Side-chain changes in a minibinder against a Sphingomonas DUF3168 protein

The target was a DUF3168 domain-containing protein from Sphingomonas.

Target sequence: MSFETALQEAVLVALREVPGTNGVFLERPARASVPYLVLAEMLSADWGAKGIAGREVRLSVRVHDAGESWTRTAALQGEVARALEALPRTIGGWSVGTVMLVRARTARGAGGQWVGTVEFRIRAMEA

Starting binder sequence: SFIIDLTIEILEMLIDYLEELKEQVEEAIEAAEQAGGGEAEEAEEALRRIRNALQNIIDELFELIRILFKAQ

Here is the predicted structure of the unmutated complex.
């Protein structure tokens, strides 16, 4: 199992523990009530040296919400960040080094919606 | 342990910094190649030695991180 596949599974488990959402998805669902989460992107690159297998993964989670205020959206972004910061230090036979919040952004989306994005960088080495 | 985790974080930061310096040295090598001539050739040789030294240090820092993971 690749690190990326194991990480995706661990992230989905962690995100499902975030209270107050109507689901966690890999793409925007056709039928779901806000607020809900999407694991939107996972980009992987080599992070290592000769004889050392390492990966750097950038991932983003989107909070889809609605209403007049972005307050709930921002609160859920905080809960997502905490869930990702609490990921296990061993995932799928890989030792996880740093789990770093890169940025968080909240913006108005189409149709009066709020979209909160949380982007992380995660580095690991194969055991 | 907290100390091992902190050390790994510091080593990753040092790797990032040294990789940035290595990129700058590589850009300088490219400039020397474009310029040509005796002085440019001497500068290029020195820059390549610096680049190689940076790479050796980076490799060692990755090895230290691997060792620290095994100590946990």

All structures and outcomes reported here are computed predictions, plausible but not verified by measurement.

Round 1 applied E12W/F62S/E63F to the starting binder. On its first helix, E12 had lain against the target's W47 and T98, hydrogen-bonded to T98 and formed a salt bridge with R123. On the second helix, F62 had covered the target's W47, G48, A49 and M125, while E63 only grazed I52. As a result of these changes, much predicted affinity was lost. No reliable pose emerged, but removing both a charge pair and a large nonpolar side chain was a plausible cause.

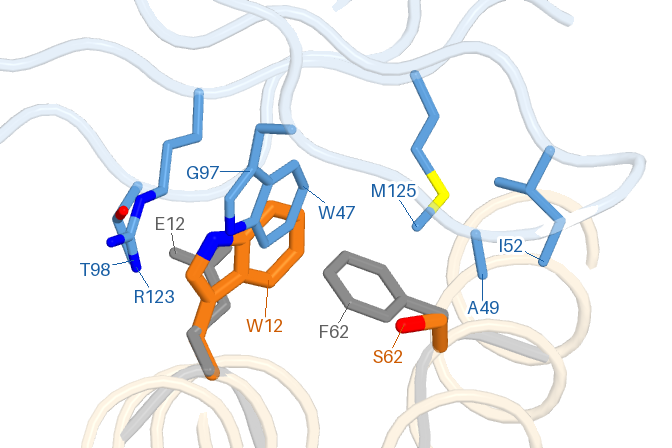
E12W and F62S on the earlier pose near target W47, T98, R123 and M125, with old side chains gray, new ones orange and target residues blue. These views use one predicted model apiece and draw its polar contacts as dashes; the discussion ignores those that don't recur across predictions.

Round 2 tested Q24E/F62L/F69W. Binder Q24 had no lasting target contact, F62 sat on the target's W47 loop, and F69, near the end of the second helix, rested on target S95, V96, G97 and M125. Relative to the running best, the predicted interaction was far weaker. The variant could not be placed with confidence, leaving it unclear whether the resized hydrophobic residues or the added charge mattered.

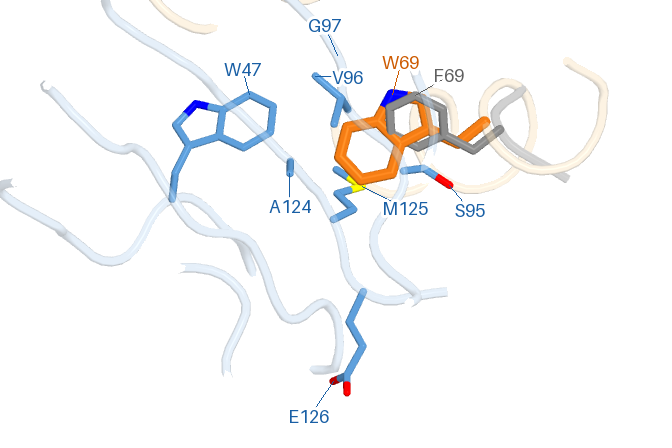
F69W on the earlier pose, near target W47, S95, G97 and M125.

Round 3 combined L6A/E23R/F62L. Of these binder residues, only F62 had steadily touched the target. The changes were predicted to make binding much worse, and the pose was uncertain. Leucine may have covered too little of the surface beneath F62, although effects of the other changes on the binder's helices could not be excluded.

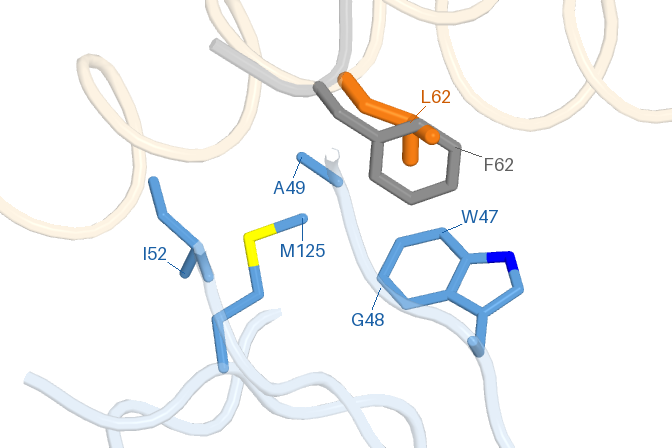
F62L beside target W47, G48, A49, I52 and M125.

Round 4 introduced F62L/R66L/F69W along the second helix. Between the two phenylalanines, binder R66 had leaned on the target's I52 and hydrogen-bonded to the backbone of G51. The variant was likely a far looser binder than the running best. Leucine could not supply that hydrogen bond, but with no dependable pose the loss could not be traced to one change.

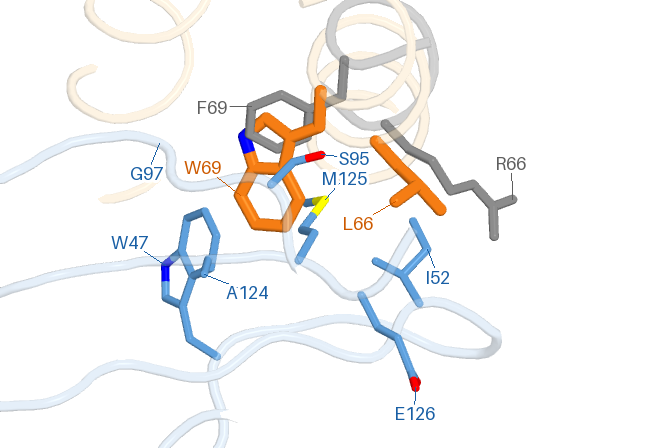
F69W and R66L on the earlier pose, near target W47, I52, G97 and M125.

Round 5 made E12R/E63K/F69Y, altering the binder's partner for target R123, its marginal contact with I52 and its ring over S95 to G97. Predicted affinity fell sharply, and no convincing complex formed. Arginine at binder position 12 would have faced a like charge in R123, which may have contributed.

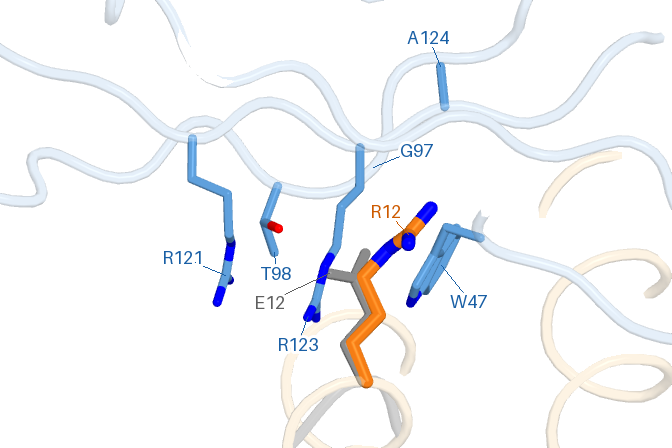
E12R on the earlier pose, near target T98, R121 and R123.

Round 6 tested F62L/E63R/F69W, replacing both binder rings that touched target M125 and the glutamate at the edge of I52. The modelled interaction was weaker than that of the running best. Binder W69 reached the target's W47, R123 and A124, R63 hydrogen-bonded to the K50 backbone, and R66 picked up M125. However, L62 fell short of M125, and on the first helix E9 left T98 while E12 lost its contact with W47 and its bond to the T98 backbone. These losses may have outweighed the gains.

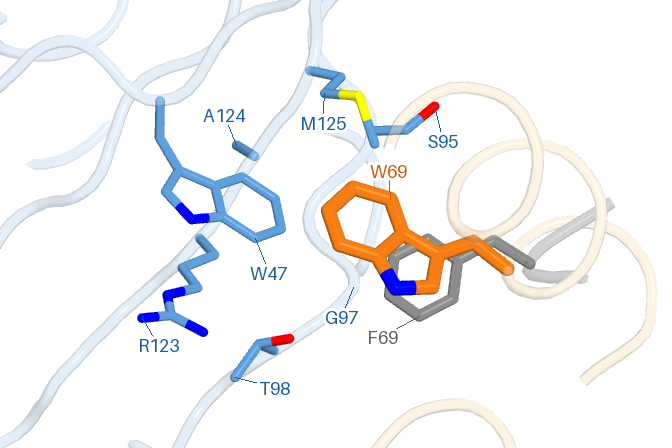
F69W with the old binder laid onto the new pose, near target W47, G97, R123 and M125.

Round 7 applied E12Y/D59E/F69N. Binder D59 had rested on target A49, with E12 at R123 and F69 over G97 and M125. This variant was expected to bind much worse, and its placement was unresolved. Tyrosine lacked the charge for a salt bridge and asparagine offered little nonpolar surface, so either could have been costly.

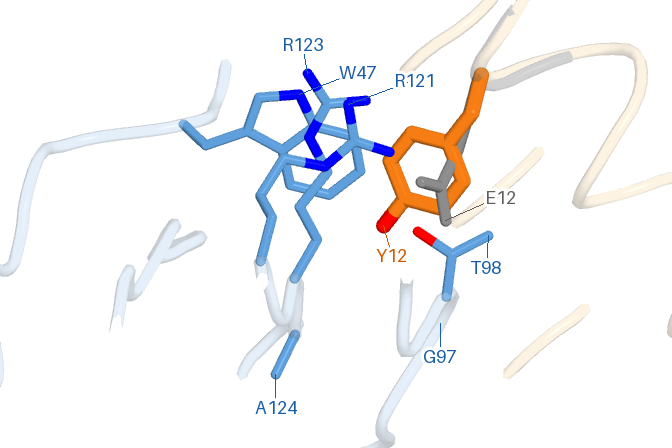
E12Y on the earlier pose, near target W47, T98 and R123.

Round 8 combined E12Q/F62N/F69I, replacing the binder's link to target T98 and R123 and both rings on M125. The result was probably a far looser binder than the running best, without a trustworthy pose. A neutral amide at position 12, a polar group at 62 and a smaller residue at 69 may have weakened both helices' hold at once.

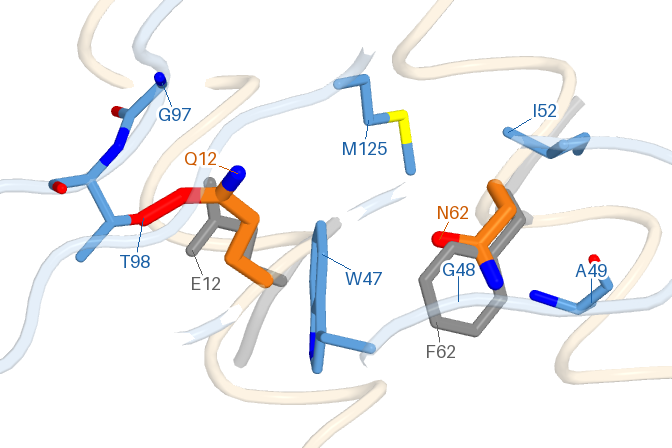
E12Q and F62N near target W47, A49, T98 and M125.

Round 9 made E12A/F62Y at two binder positions that had both touched target W47. A large share of predicted affinity was lost, and the model settled on no clear pose. Alanine could make none of the glutamate's side-chain bonds, and the tyrosine hydroxyl may have suited the largely nonpolar patch poorly.

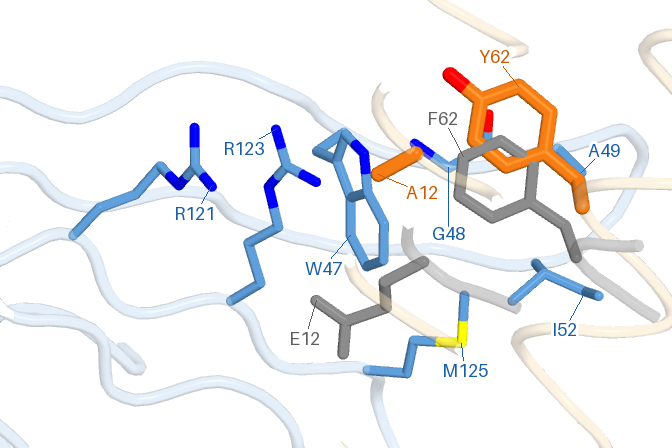
F62Y and E12A near target W47, A49, R123 and M125.

Round 10 tested Q55N/F62L. Binder Q55 had no consistent contact, whereas F62 spanned the target's W47 loop and M125. The predicted interaction became far weaker, again with no reliable placement. Because the other change was conservative, this suggested that leucine was a poor substitute at position 62 in the starting design, though it was not tested alone.

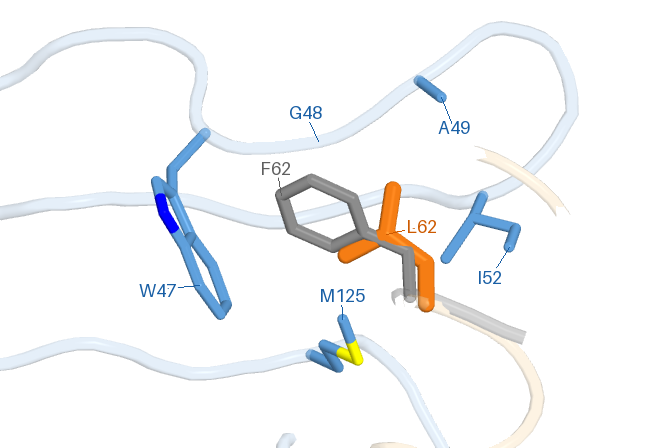
F62L near target W47, G48, A49 and M125.

Round 11 introduced E12M/F62L/I65V. Binder I65, like F62, had pressed on target M125, and E12 had paired with R123. The changes were predicted to make binding much worse. The pose was indeterminate, but losing the charge while trimming both hydrophobic residues could account for the result. The starting design remained the running best.

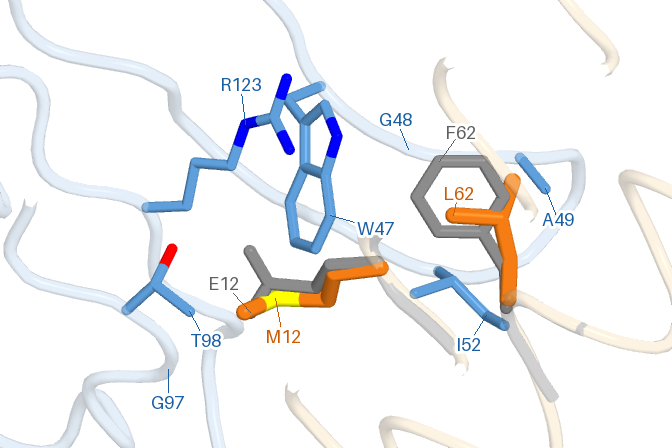
E12M and F62L on the earlier pose, near target W47, A49, T98 and R123.

Round 12 applied K22R/I65V/F69W. Binder K22 had no steady partner, I65 touched target M125, and F69 lay over S95 to G97 and M125. The variant was likely a tighter binder and became the running best. Binder W69 contacted the target's W47, G97, R123, A124 and M125, and its backbone hydrogen-bonded to R89. V65 kept M125 and R66 gained it, while R22 remained unengaged. E9 and E12 gave up their packing on target T98, and E12 its bond to that residue's backbone. The wider reach of tryptophan plausibly helped, but the earlier W69 variants, all carrying F62L, had fared worse, so its value appeared to depend on context.

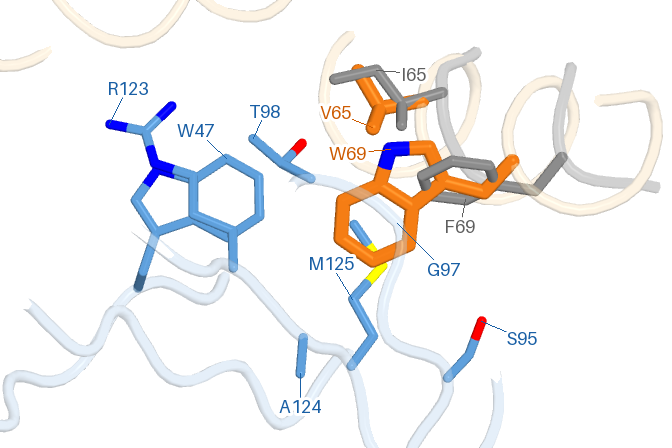
F69W and I65V with the old binder laid onto the new pose, near target W47, G97, R123 and M125.

Round 13 added E19L/F62L to that design. Binder E19 had only brushed target W47 and G48, and F62 now lay on W47, G48 and A49. Predicted affinity was gained, and both changes were carried forward. L19 settled against W47, and L62 touched W47, G48, I52 and M125. Binder I15 also met W47, and D16 hydrogen-bonded to it, although D16 came near the like-charged target E56 and R66 left I52. Enclosing W47 with nonpolar residues from both helices may explain why L62 was accommodated here after faring badly in earlier combinations.

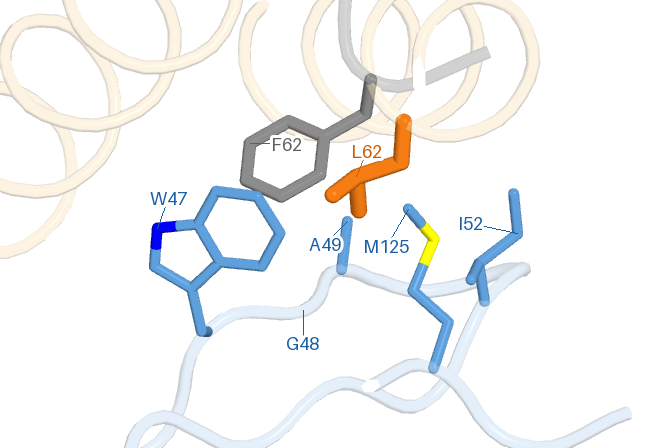
F62L among target W47, G48, I52 and M125.

Round 14 tested L6A/R22K. Binder L6 had no regular target contact, but in the running best R22 had come to form a salt bridge with target D46 and a hydrogen bond to the G48 backbone. The predicted interaction was weaker, and the changes were dropped. K22 merely grazed G48, and binder Q55 lost its packing on target A49 and K50. Arginine's longer reach and broader hydrogen-bonding group probably suited this site better, although L6A may also have contributed.

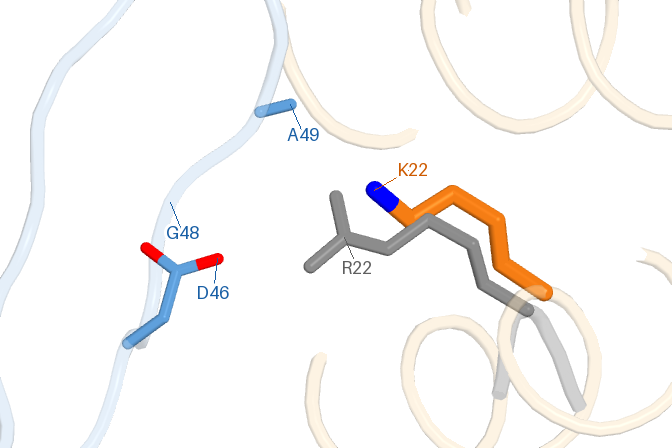
R22K beside target D46, G48 and A49.

Round 15 made D59R/E63R/R66L. Binder D59 had rested on target G51 and hydrogen-bonded to the backbone of G51 and I52, while E63 scarcely reached I52. R66 had contacted M125 and the E126 backbone. The changes were predicted to improve binding, and all were kept. R59 bonded to the target's K50 backbone and lay along G51 and I52, R63 stayed peripheral, and L66 retained M125. Binder Q55 no longer packed against K50. A long hydrogen-bond donor on the loop and a nonpolar partner for methionine were reasonable explanations, but no change was isolated.

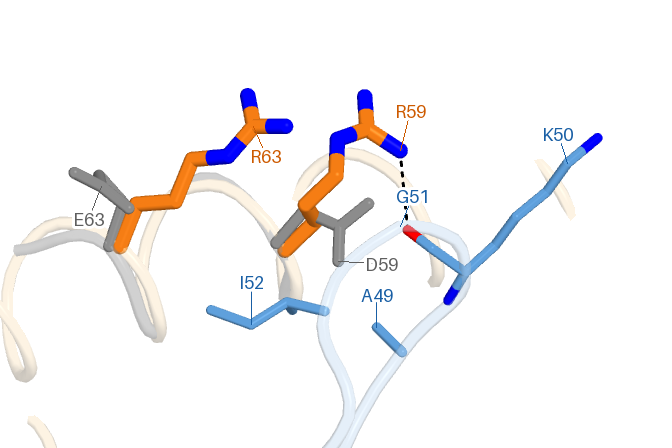
D59R and E63R beside target A49, K50, G51 and I52.

Round 16 applied E12Y/D16G/Q55H. Binder E12 and D16 had both formed salt bridges with target R123 and had hydrogen-bonded to T98 and W47, respectively. Q55 had touched A49 and bonded to the K50 backbone. The variant was likely far looser than the running best and had no credible pose. It left R123 without its acidic partners, and glycine may also have destabilized the first helix.

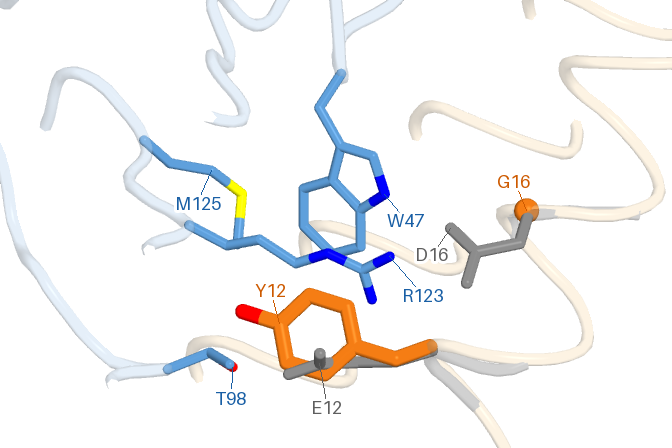
E12Y and D16G on the earlier pose, near target W47, T98 and R123.

Round 17 combined R59D/L62I. Binder R59 had followed the target loop from K50 to I52, and L62 had sat among W47, G48, I52 and M125. Predicted affinity dropped steeply. D59 touched only A49, and I62 traded I52 for A49. Binder R63 took over the K50 backbone bond and L66 reached A127, but L19 left W47 and R22 lost D46 and G48. Since aspartate had been tolerated at position 59 before, the branching of isoleucine close to the backbone may have helped to unseat the first helix.

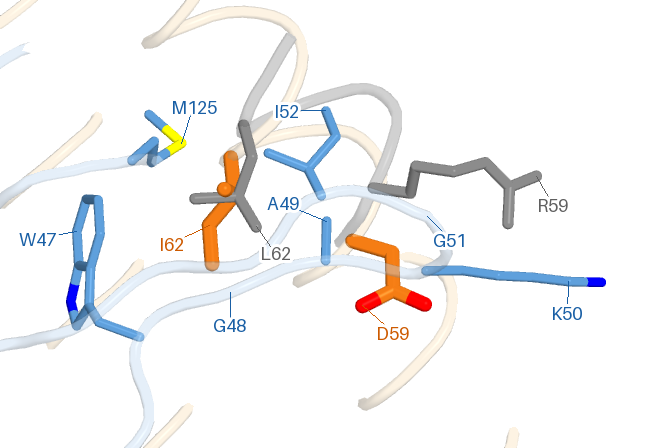
L62I and R59D near target W47, A49, K50, I52 and M125.

Round 18 tested E12Q/L19F/W69A. Binder E12 had paired with target R123, L19 had touched W47, and W69 had covered W47, S95 to G97 and R123 to M125. The predicted interaction was far weaker than in the running best. Q12 hydrogen-bonded to target T98, R121 and R123 but made no salt bridge, and F19 lay on W47 and G48. A69 hardly reached S95 to G97, and binder R22 again lost D46 and G48. Added contacts from L62, R63 and L66 to the target loop evidently did not compensate. Loss of the large ring was a likely, though unisolated, cause.

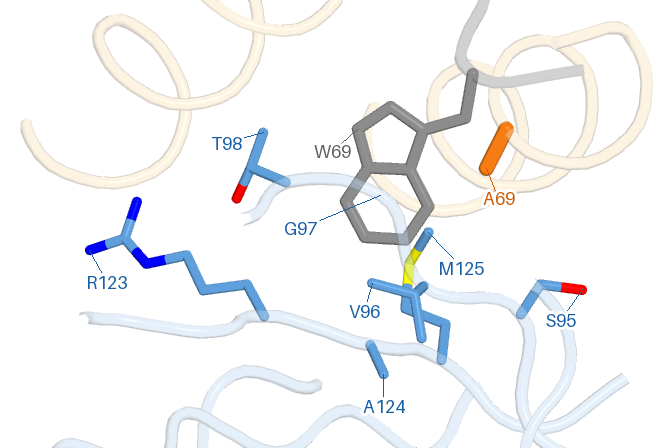
W69A facing target S95, V96, G97, R123 and M125.

The overall best was the design from round 15, carrying E19L/K22R/D59R/F62L/E63R/I65V/R66L/F69W. It was predicted to bind far better than the start, with a confidently modelled interface.

Final binder sequence: SFIIDLTIEILEMLIDYLLELREQVEEAIEAAEQAGGGEAEEAEEALRRIRNALQNIIRELLRLVLILWKAQ

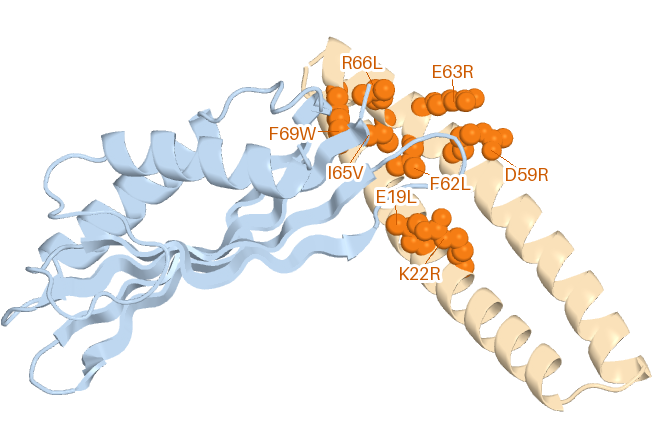
The whole final complex, with the target pale blue, the binder pale orange and side chains that differ from the start as orange spheres.

Overall, the predictions favored a binder that surrounded the target's W47 and M125 with nonpolar side chains. Binder I15, L19 and L62 enclosed W47, while L62, V65 and L66 covered M125. A large aromatic residue at position 69, tryptophan in the best design, bridged both and extended over target S95 to G97. Around this core, the predictions favored acidic residues at binder positions 12 and 16 for target R123, and arginine at 22 for D46 and the G48 backbone. Hydrogen-bond donors at 55 and 59 suited the K50 backbone, with binder I58 resting on A49.

The predictions argued against removing the negative charge at binder position 12, placing polar residues or isoleucine at 62, shrinking 69, or shortening 22 to lysine, although each was tested only alongside other changes. Leucine at 62 was favored only once L19, R22, V65 and W69 were present, so these residues were best regarded as a set.